Biochemist: This site is a largely helical surface crowded with carboxylates, with a few nonpolar side chains among them. How does a nanobody cover it when stripping water from charged groups costs so much? The target is a protein from Bacteroidota containing an extradiol ring-cleavage dioxygenase LigAB LigA subunit domain.

The target sequence: MNLTEDQLKEIESMAALFFSPEEIAENIEVDPEEFLLLIKSQTGEGYLRYMRGRLGSEVDLRRAIQQAALHGSTPAQQMMRDWHNRSKYD

The starting nanobody: QVKLEESGGGLVQAGRSLRLSCAASEHNLEFYLMGWFRQAPGKERESVAVIKGVAGIISYADSVKGRFTISRDNAKKTLYLQMNSLKPEDTAVYYCAARRRRPGAKPSWGQGTQVTVSS

Here is the predicted structure of the unmutated complex.
């Protein structure tokens, strides 16, 4: 699958908002099944831009939760403890 | 079906500026291909500027690059065209258009607004 730079930008932007691969494929006007295979392959520019978008937003969300936890939010503190506990087994 | 209404056209001296507005009946303009088109007397309608997608990817006709700026405001459901350094050859009826990015989707068009640039 050949993706233009415009399509790659759209993939990243939509992935940053956690749109599904199927929704992304429709909006960049490509075959959804072919695009899903691209994402599942975990290789290529389409996959890397998809993951860059998702991970970028995940970082932003975690920074916001961290700030809430530091300012006394019990739910945010619990979320950070959950992340810590999951990473202990690495 | 999205409804579109243009405003801001008029008579203006060459070298001056105008800002066109296009009010849309729907929010979530990020899921449309939206653009400005123009038609001068005796000529075919031509693309002027297009903005599309969540990324807001923009393209311009060569004749307007550096002078015109397209933008959209999703909160106000509005598409804009800032037209600077206007020339007599920019005289045309300007149309707003929007198309869903789905197979078979047809564009919706506004009624048009006249822009006349005097020398």
């Amino acid at each position: 699958m050949n993706l233009t730079e415009d399509q790659l930008k759209e993939i990243e932007s939509m992935a940053a908002l956690f749109f599904s691969p199927e929704e992304i494929a429709e909006n960049i006007e490509v075959d959804p099944e072919e695009f899903l295979l691209l994402i599942k392959s975990q290789t290529g520019e389409g996959y890397l831009r998809y993951m860059r978008g998702r991970l970028g937003s995940e970082v932003d969300l975690r920074r916001a939760i961290q700030q809430a936890a530091l300012h006394g939010s019990t739910p945010a503190q619990q979320m950070m403890r959950d992340w810590h506990n999951r990473s202990k087994y690495d | 079906q999205v409804k579109l209404e243009e405003s801001g056209g008029g008579l203006v001296q060459a070298g001056r500026s105008l800002r066109l507005s296009c009010a849309a009946s729907e929010h979530n303009l990020e899921f449309y291909l939206m653009g400005w088109f123009r038609q001068a007397p005796g000529k075919e309608r031509e693309s002027v500027a297009v903005i599309k997608g969540v990324a807001g990817i923009i393209s311009y006709a060569d004749s307007v690059k550096g002078r015109f700026t397209i933008s959209r405001d999703n909160a106000k459901k509005t598409l804009y065209l800032q037209m600077n350094s206007l020339k007599p050859e920019d005289t045309a009826v300007y149309y707003c258009a929007a198309r869903r990015r789905r197979p078979g989707a047809k564009p919706s068009w506004g009624q048009g607004t006249q822009v006349t640039v005097s020398s």

Structural biologist: Every structure and outcome here is a computed prediction about the interface, not a measurement. Numbering runs sequentially along each chain, without an antibody scheme. The starting design is the running best for now, although its placement on the target is uncertain.

Biochemist: What does Ala55Gly do in the nanobody's CDR2?

Structural biologist: It is predicted to be harmful. Glycine removes a methyl group and frees the backbone, but neither version docks convincingly, so I can't point to a lost contact.

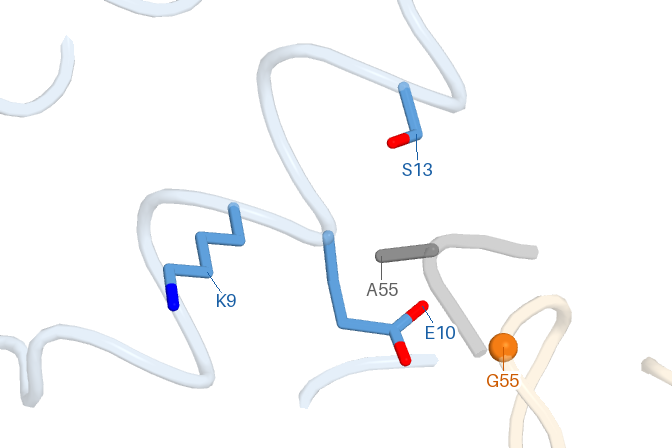
Ala55Gly near target Lys9, Glu10 and Ser13, with the old side chain gray, the new one orange and target residues blue. The close-ups each come from a single predicted structure, whose polar contacts are dashed; the description keeps to bonds found in a majority of the models.

Biochemist: And Ala55Thr at the same position?

Structural biologist: That is expected to hurt as well. Threonine adds a branch and a hydroxyl, and the nanobody still finds no dependable position.

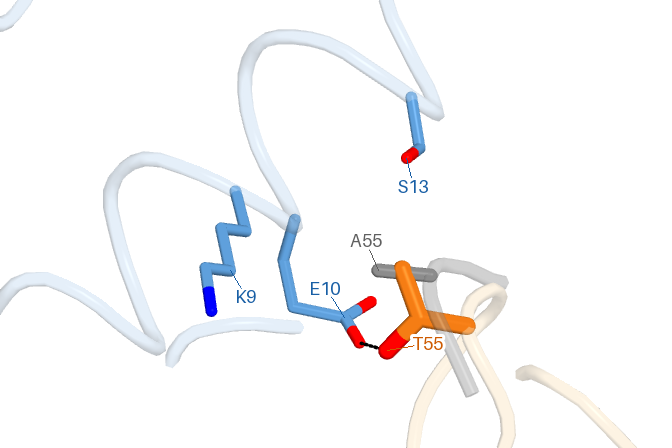
Ala55Thr with target Lys9, Glu10 and Ser13.

Biochemist: What about the longer side chain of Ala55Gln?

Structural biologist: It is predicted to weaken binding. The amide could form hydrogen bonds, but there is no reliable complex in which to look for them. Ala55 stays.

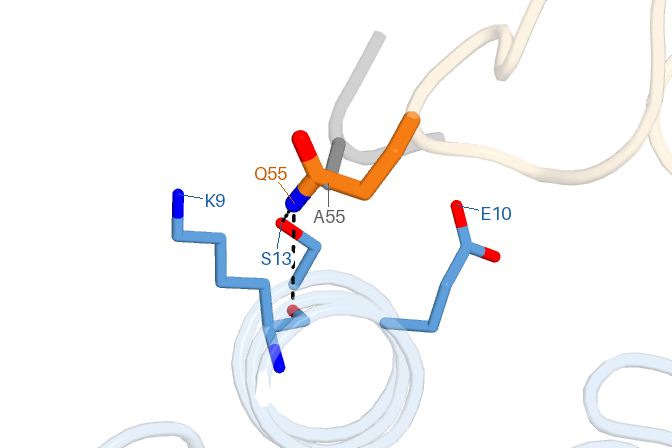
Ala55Gln beside Lys9, Glu10 and Ser13 of the target.

Biochemist: How does Phe31Trp fare in CDR1?

Structural biologist: The larger ring is expected to reduce affinity. Docking is uncertain before and after, so contacts offer no explanation. The starting design remains the running best.

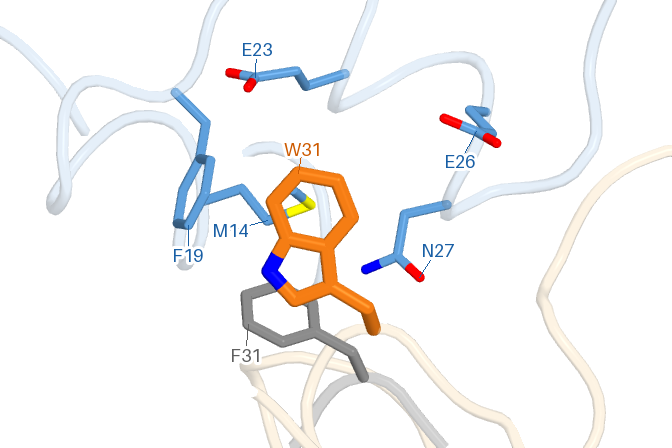
Phe31Trp with target Met14, Phe19, Glu23, Glu26 and Asn27.

Biochemist: In CDR3, what comes of Arg101Leu?

Structural biologist: It is predicted to strengthen binding greatly. With arginine the placement is unresolved; with leucine the nanobody settles into a defined pose, and Leu101 rests against target Asn27. Giving up a positive charge near an acidic surface may seem odd, but this spot perhaps suits a compact nonpolar group that is cheaper to take out of water. This design becomes the running best.

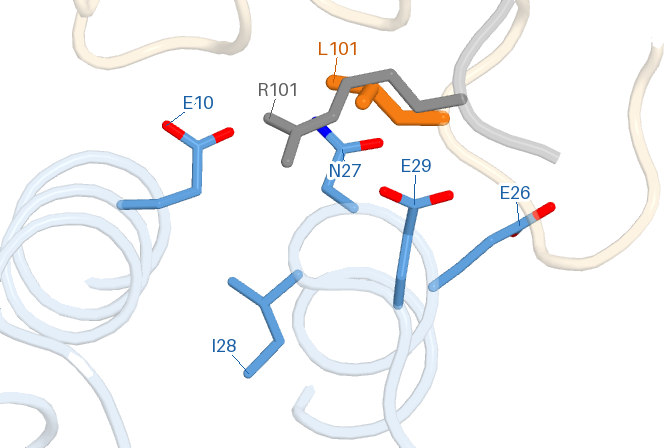
Arg101Leu among target Glu10, Glu26, Asn27, Ile28 and Glu29.

Biochemist: From that design, what does Leu101His do?

Structural biologist: It is expected to hurt badly. Leucine lies against target Asn27, whereas the histidine version has no trustworthy pose. A flat, polar ring is apparently a poor substitute, even though it could in principle hydrogen-bond to an amide.

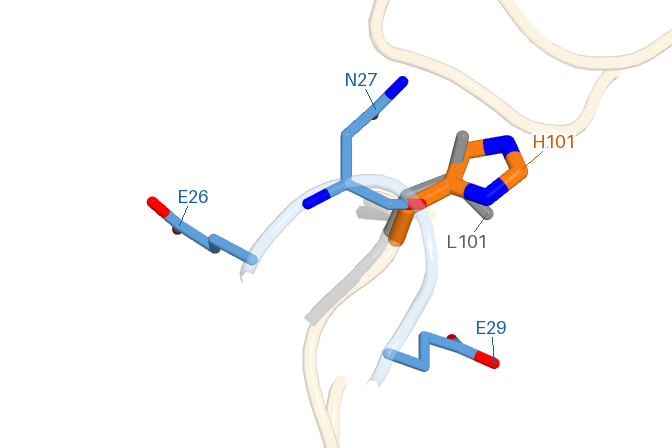
Leu101His with target Glu26, Asn27 and Glu29.

Biochemist: And the isomer, Leu101Ile?

Structural biologist: A large loss of affinity is expected. The pose that holds leucine against target Asn27 is no longer dependable. Isoleucine is just as large and about as hydrophobic but branches nearer the backbone, which suggests that shape matters here.

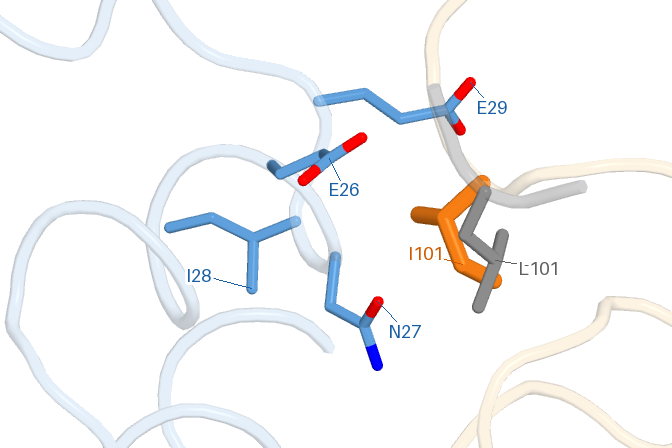
Leu101Ile laid onto the earlier design's pose, with target Glu26, Asn27, Ile28 and Glu29.

Biochemist: Back in CDR2, what about Val54Asn?

Structural biologist: It is predicted to be very harmful. Val54 nestles against target Ser13 and Met14 while its backbone hydrogen-bonds to target Glu10. With asparagine the docking becomes uncertain, plausibly because a polar amide is a poor partner for methionine.

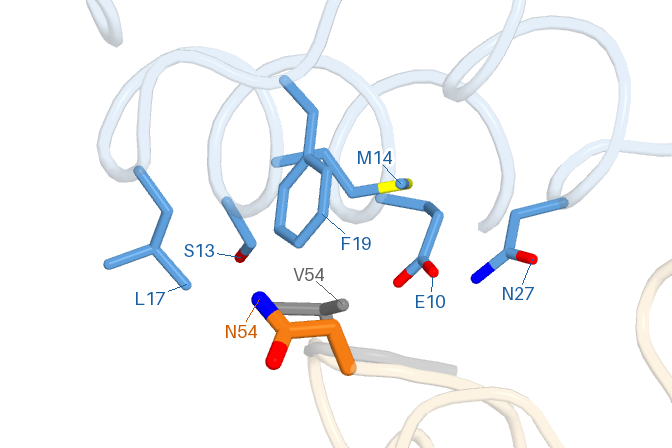
Val54Asn laid onto the earlier design's pose, with target Glu10, Ser13, Met14, Leu17, Phe19 and Asn27.

Biochemist: Lys52Arg keeps the charge in that loop. What is the result?

Structural biologist: It is predicted to weaken binding sharply. Lys52 makes no consistent contact with the target, yet the arginine version loses the defined pose. The contacts don't explain this, though an effect on the loop's shape is possible.

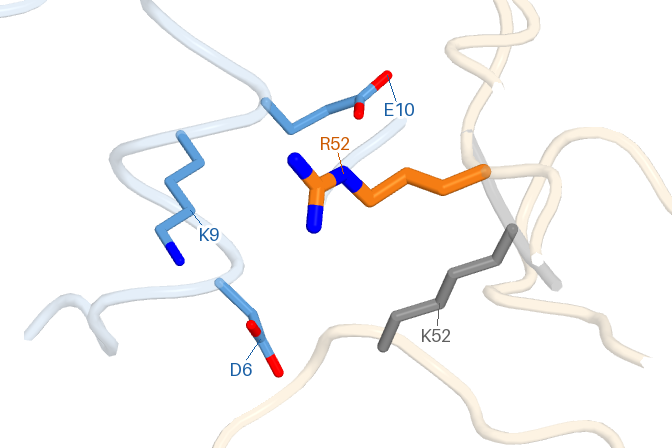
Lys52Arg near target Asp6, Lys9 and Glu10.

Biochemist: What happens with Arg102Val in CDR3?

Structural biologist: Affinity is expected to fall steeply. Arg102 lies along target Glu26 and forms a salt bridge with it, while the valine version cannot be placed reliably. Valine has neither the reach nor the charge for that pairing, which probably accounts for the loss.

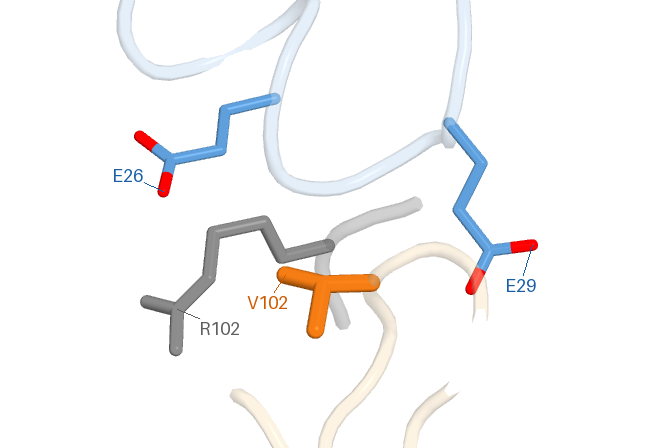
Arg102Val with target Glu26 and Glu29.

Biochemist: How does Ala55Thr behave now that Leu101 is present?

Structural biologist: It is expected to hurt here too, and by a lot. In the running best, Ala55 touches target Lys9 and its backbone hydrogen-bonds to target Glu10. Threonine leaves the docking unresolved, perhaps because its branch crowds a backbone that sits close to the helix.

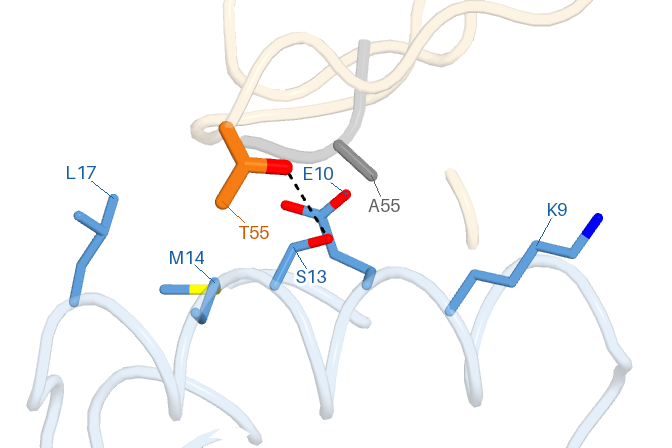
Ala55Thr with target Lys9, Glu10, Ser13, Met14 and Leu17.

Biochemist: And Ala55Lys?

Structural biologist: That is predicted to be very harmful. Alanine's contacts with target Lys9 and Glu10 give way to an uncertain placement. Bulk or repulsion from Lys9 could contribute. Since glycine, threonine and glutamine also fare worse in the starting design, I infer that a lone methyl group is about what this position accepts.

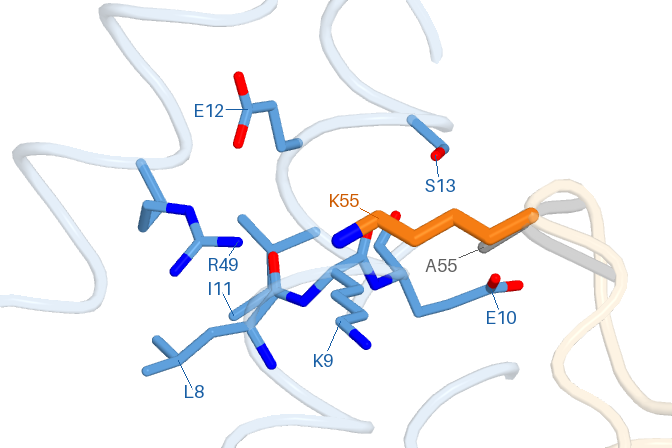
Ala55Lys laid onto the earlier design's pose, with target Leu8, Lys9, Glu10, Ile11, Glu12, Ser13 and Arg49.

Biochemist: Next door, what does Val54Pro give?

Structural biologist: It is expected to reduce affinity severely. No reliable pose remains to preserve valine's contacts with target Glu10, Ser13 and Met14. Proline is nonpolar, but it restricts the backbone and has no amide hydrogen to offer a carboxylate. Taken with asparagine, this suggests a need for both a nonpolar side chain and an ordinary backbone.

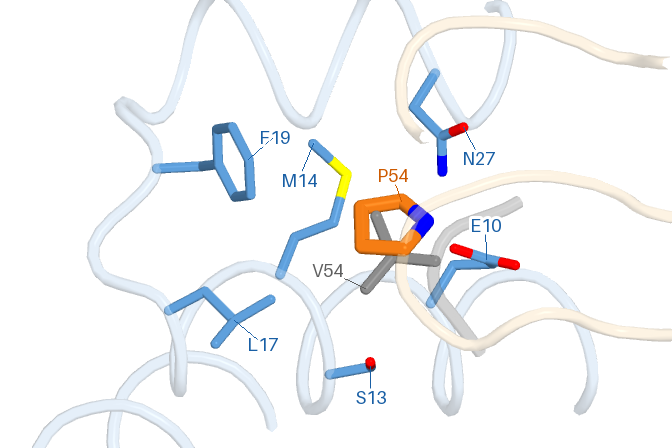
Val54Pro with target Glu10, Ser13, Met14, Leu17, Phe19 and Asn27.

Biochemist: What about a smaller side chain in CDR3, with Leu101Ala?

Structural biologist: Binding is predicted to weaken greatly. The nanobody loses its defined position, and a methyl group probably falls short of target Asn27, which leucine reaches. So simply removing the original arginine does not seem to explain leucine's benefit.

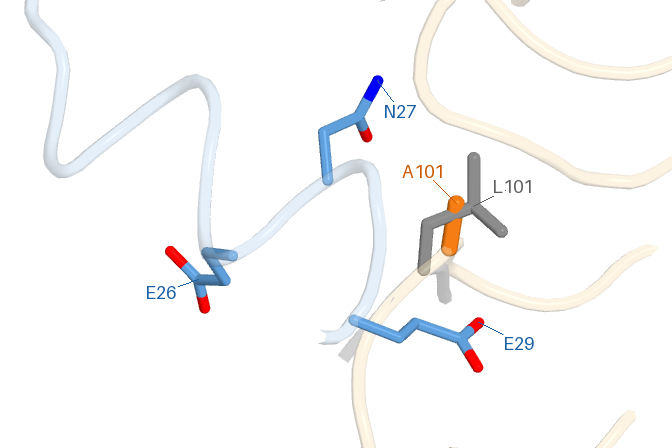
Leu101Ala with target Glu26, Asn27 and Glu29.

Biochemist: How does Gly53Tyr turn out in CDR2?

Structural biologist: It is predicted to do considerable harm. Gly53 only grazes target Glu10 and Asn27, and with tyrosine the docking is unclear. Such light contact need not mean spare room for a ring.

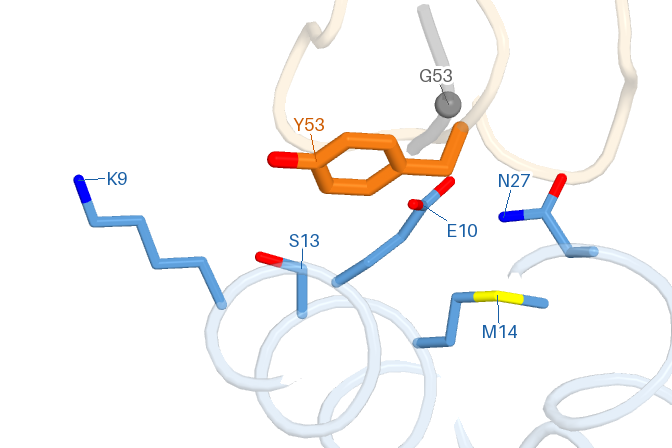
Gly53Tyr with target Lys9, Glu10, Ser13, Met14 and Asn27.

Biochemist: And the aliphatic version, Gly53Leu?

Structural biologist: This too is expected to hurt severely. The pose in which glycine brushes target Glu10 and Asn27 again becomes unreliable. Either the space is too tight for both replacements, or the loop needs a backbone conformation that glycine adopts most easily.

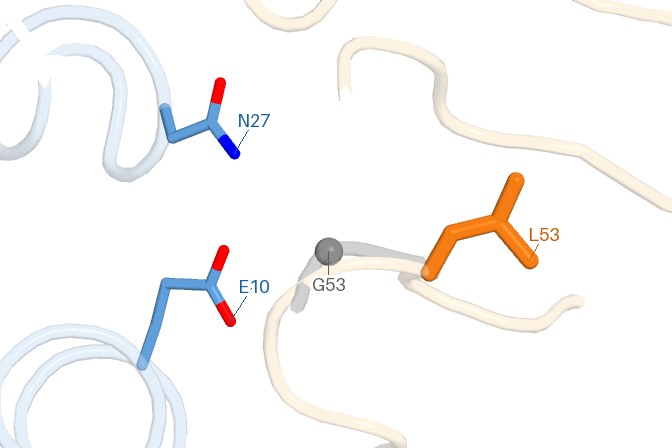
Gly53Leu laid onto the earlier design's pose, with target Glu10 and Asn27.

Biochemist: What is the effect of Arg99Ile in CDR3?

Structural biologist: It is expected to reduce affinity a great deal. Arg99 forms a salt bridge with target Glu29, and the isoleucine version has no convincing placement. As at nanobody position 102, a hydrocarbon presumably cannot stand in for a charge partner.

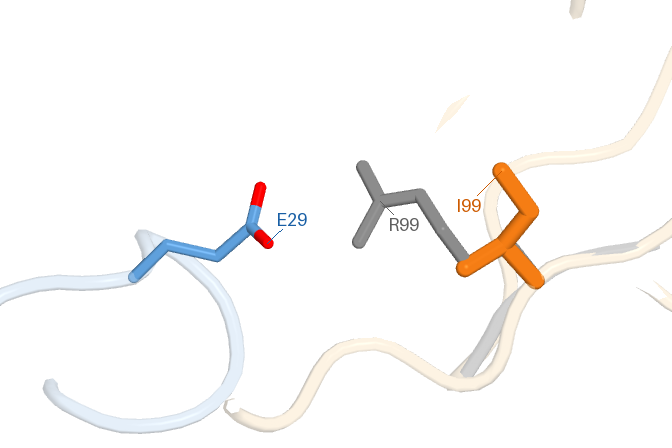
Arg99Ile laid onto the earlier design's pose, with target Glu29.

Biochemist: And an aromatic ring, with Leu101Tyr?

Structural biologist: It is predicted to be very harmful. Leucine's fit against target Asn27 is replaced by uncertain docking. With arginine, histidine, isoleucine and alanine also faring poorly, the likeliest reading is that this spot selects for leucine's particular size and shape. The running best still carries Arg101Leu alone.

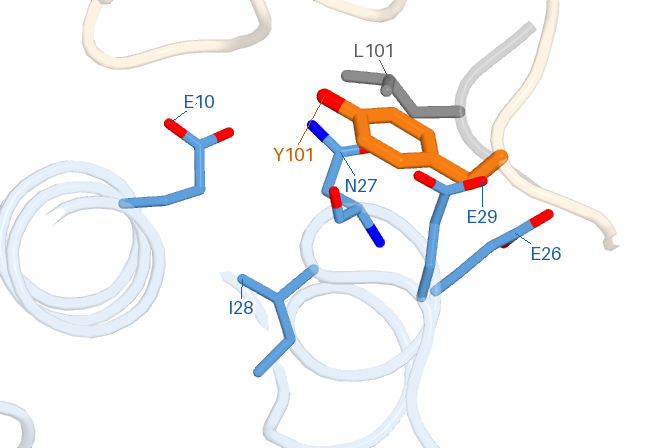
Leu101Tyr laid onto the earlier design's pose, with target Glu10, Glu26, Asn27, Ile28 and Glu29.

Biochemist: Further along CDR3, what does Pro103Arg do?

Structural biologist: It is expected to enhance affinity. Proline touches only Glu29 on the target. Arginine keeps that contact, extends along target Val30 and Asp31, and forms a salt bridge with Asp31. Its length and charge appear to recruit another carboxylate, though releasing proline's hold on the backbone may also contribute. The mutation joins the running best.

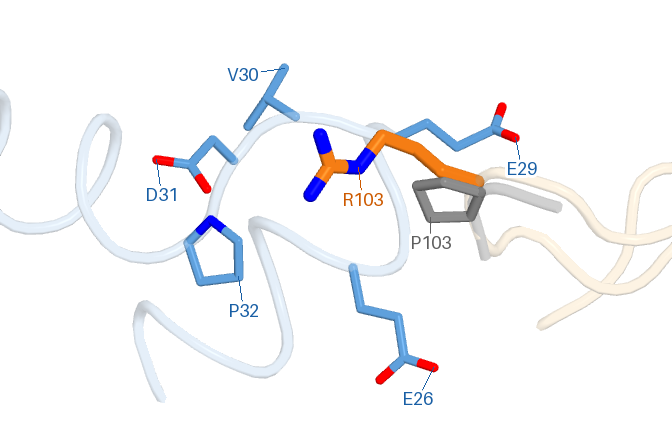
Pro103Arg with target Glu26, Glu29, Val30, Asp31 and Pro32.

Biochemist: Which design is best overall?

Structural biologist: The one carrying Arg101Leu/Pro103Arg. It is predicted to bind far better than the start, although confidence in the modelled interface is only moderate.

Its sequence: QVKLEESGGGLVQAGRSLRLSCAASEHNLEFYLMGWFRQAPGKERESVAVIKGVAGIISYADSVKGRFTISRDNAKKTLYLQMNSLKPEDTAVYYCAARRLRRGAKPSWGQGTQVTVSS

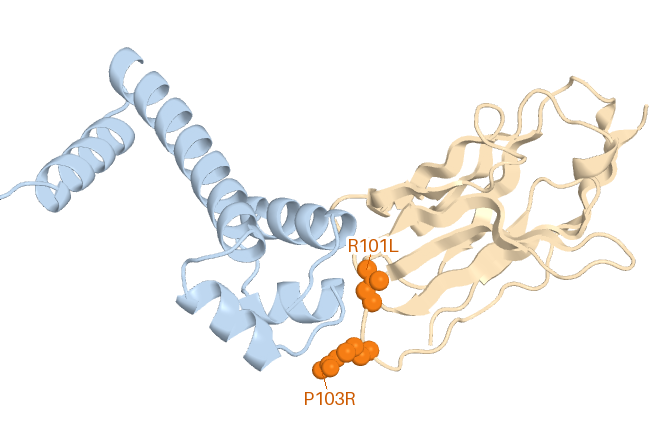
The whole final complex, with the target pale blue, the nanobody pale orange and the side chains that differ from the start as orange spheres.

Biochemist: So what does this target want from a binder?

Structural biologist: The predictions favor long, positively charged side chains facing its acidic stretch. In CDR3, Arg99 pairs with target Glu29, Arg100 and Arg102 with target Glu26, and Arg103 with target Asp31. Among those arginines they favor leucine at position 101, set against target Asn27, which also takes hydrogen bonds from nanobody Arg100 and the backbone of nanobody Glu30.

In CDR2 they favor a close fit with small side chains: glycine at 53, valine at 54 against target Ser13 and Met14, and alanine at 55 against target Lys9, with the backbone at 54 and 55 hydrogen-bonding to target Glu10. Nanobody Phe31 on target Phe19 and nanobody Ile57 on target Asp6 add packing, although position 57 is untested, as are 30 and 100.

The predictions argue against adding bulk at nanobody positions 31, 52, 53 or 55, putting asparagine or proline at 54, trading Arg99 or Arg102 for a hydrocarbon, or replacing Leu101, even with its isomer. Acidic as this surface is, extra positive charge is favored only where it can reach a carboxylate without disturbing the fit around it.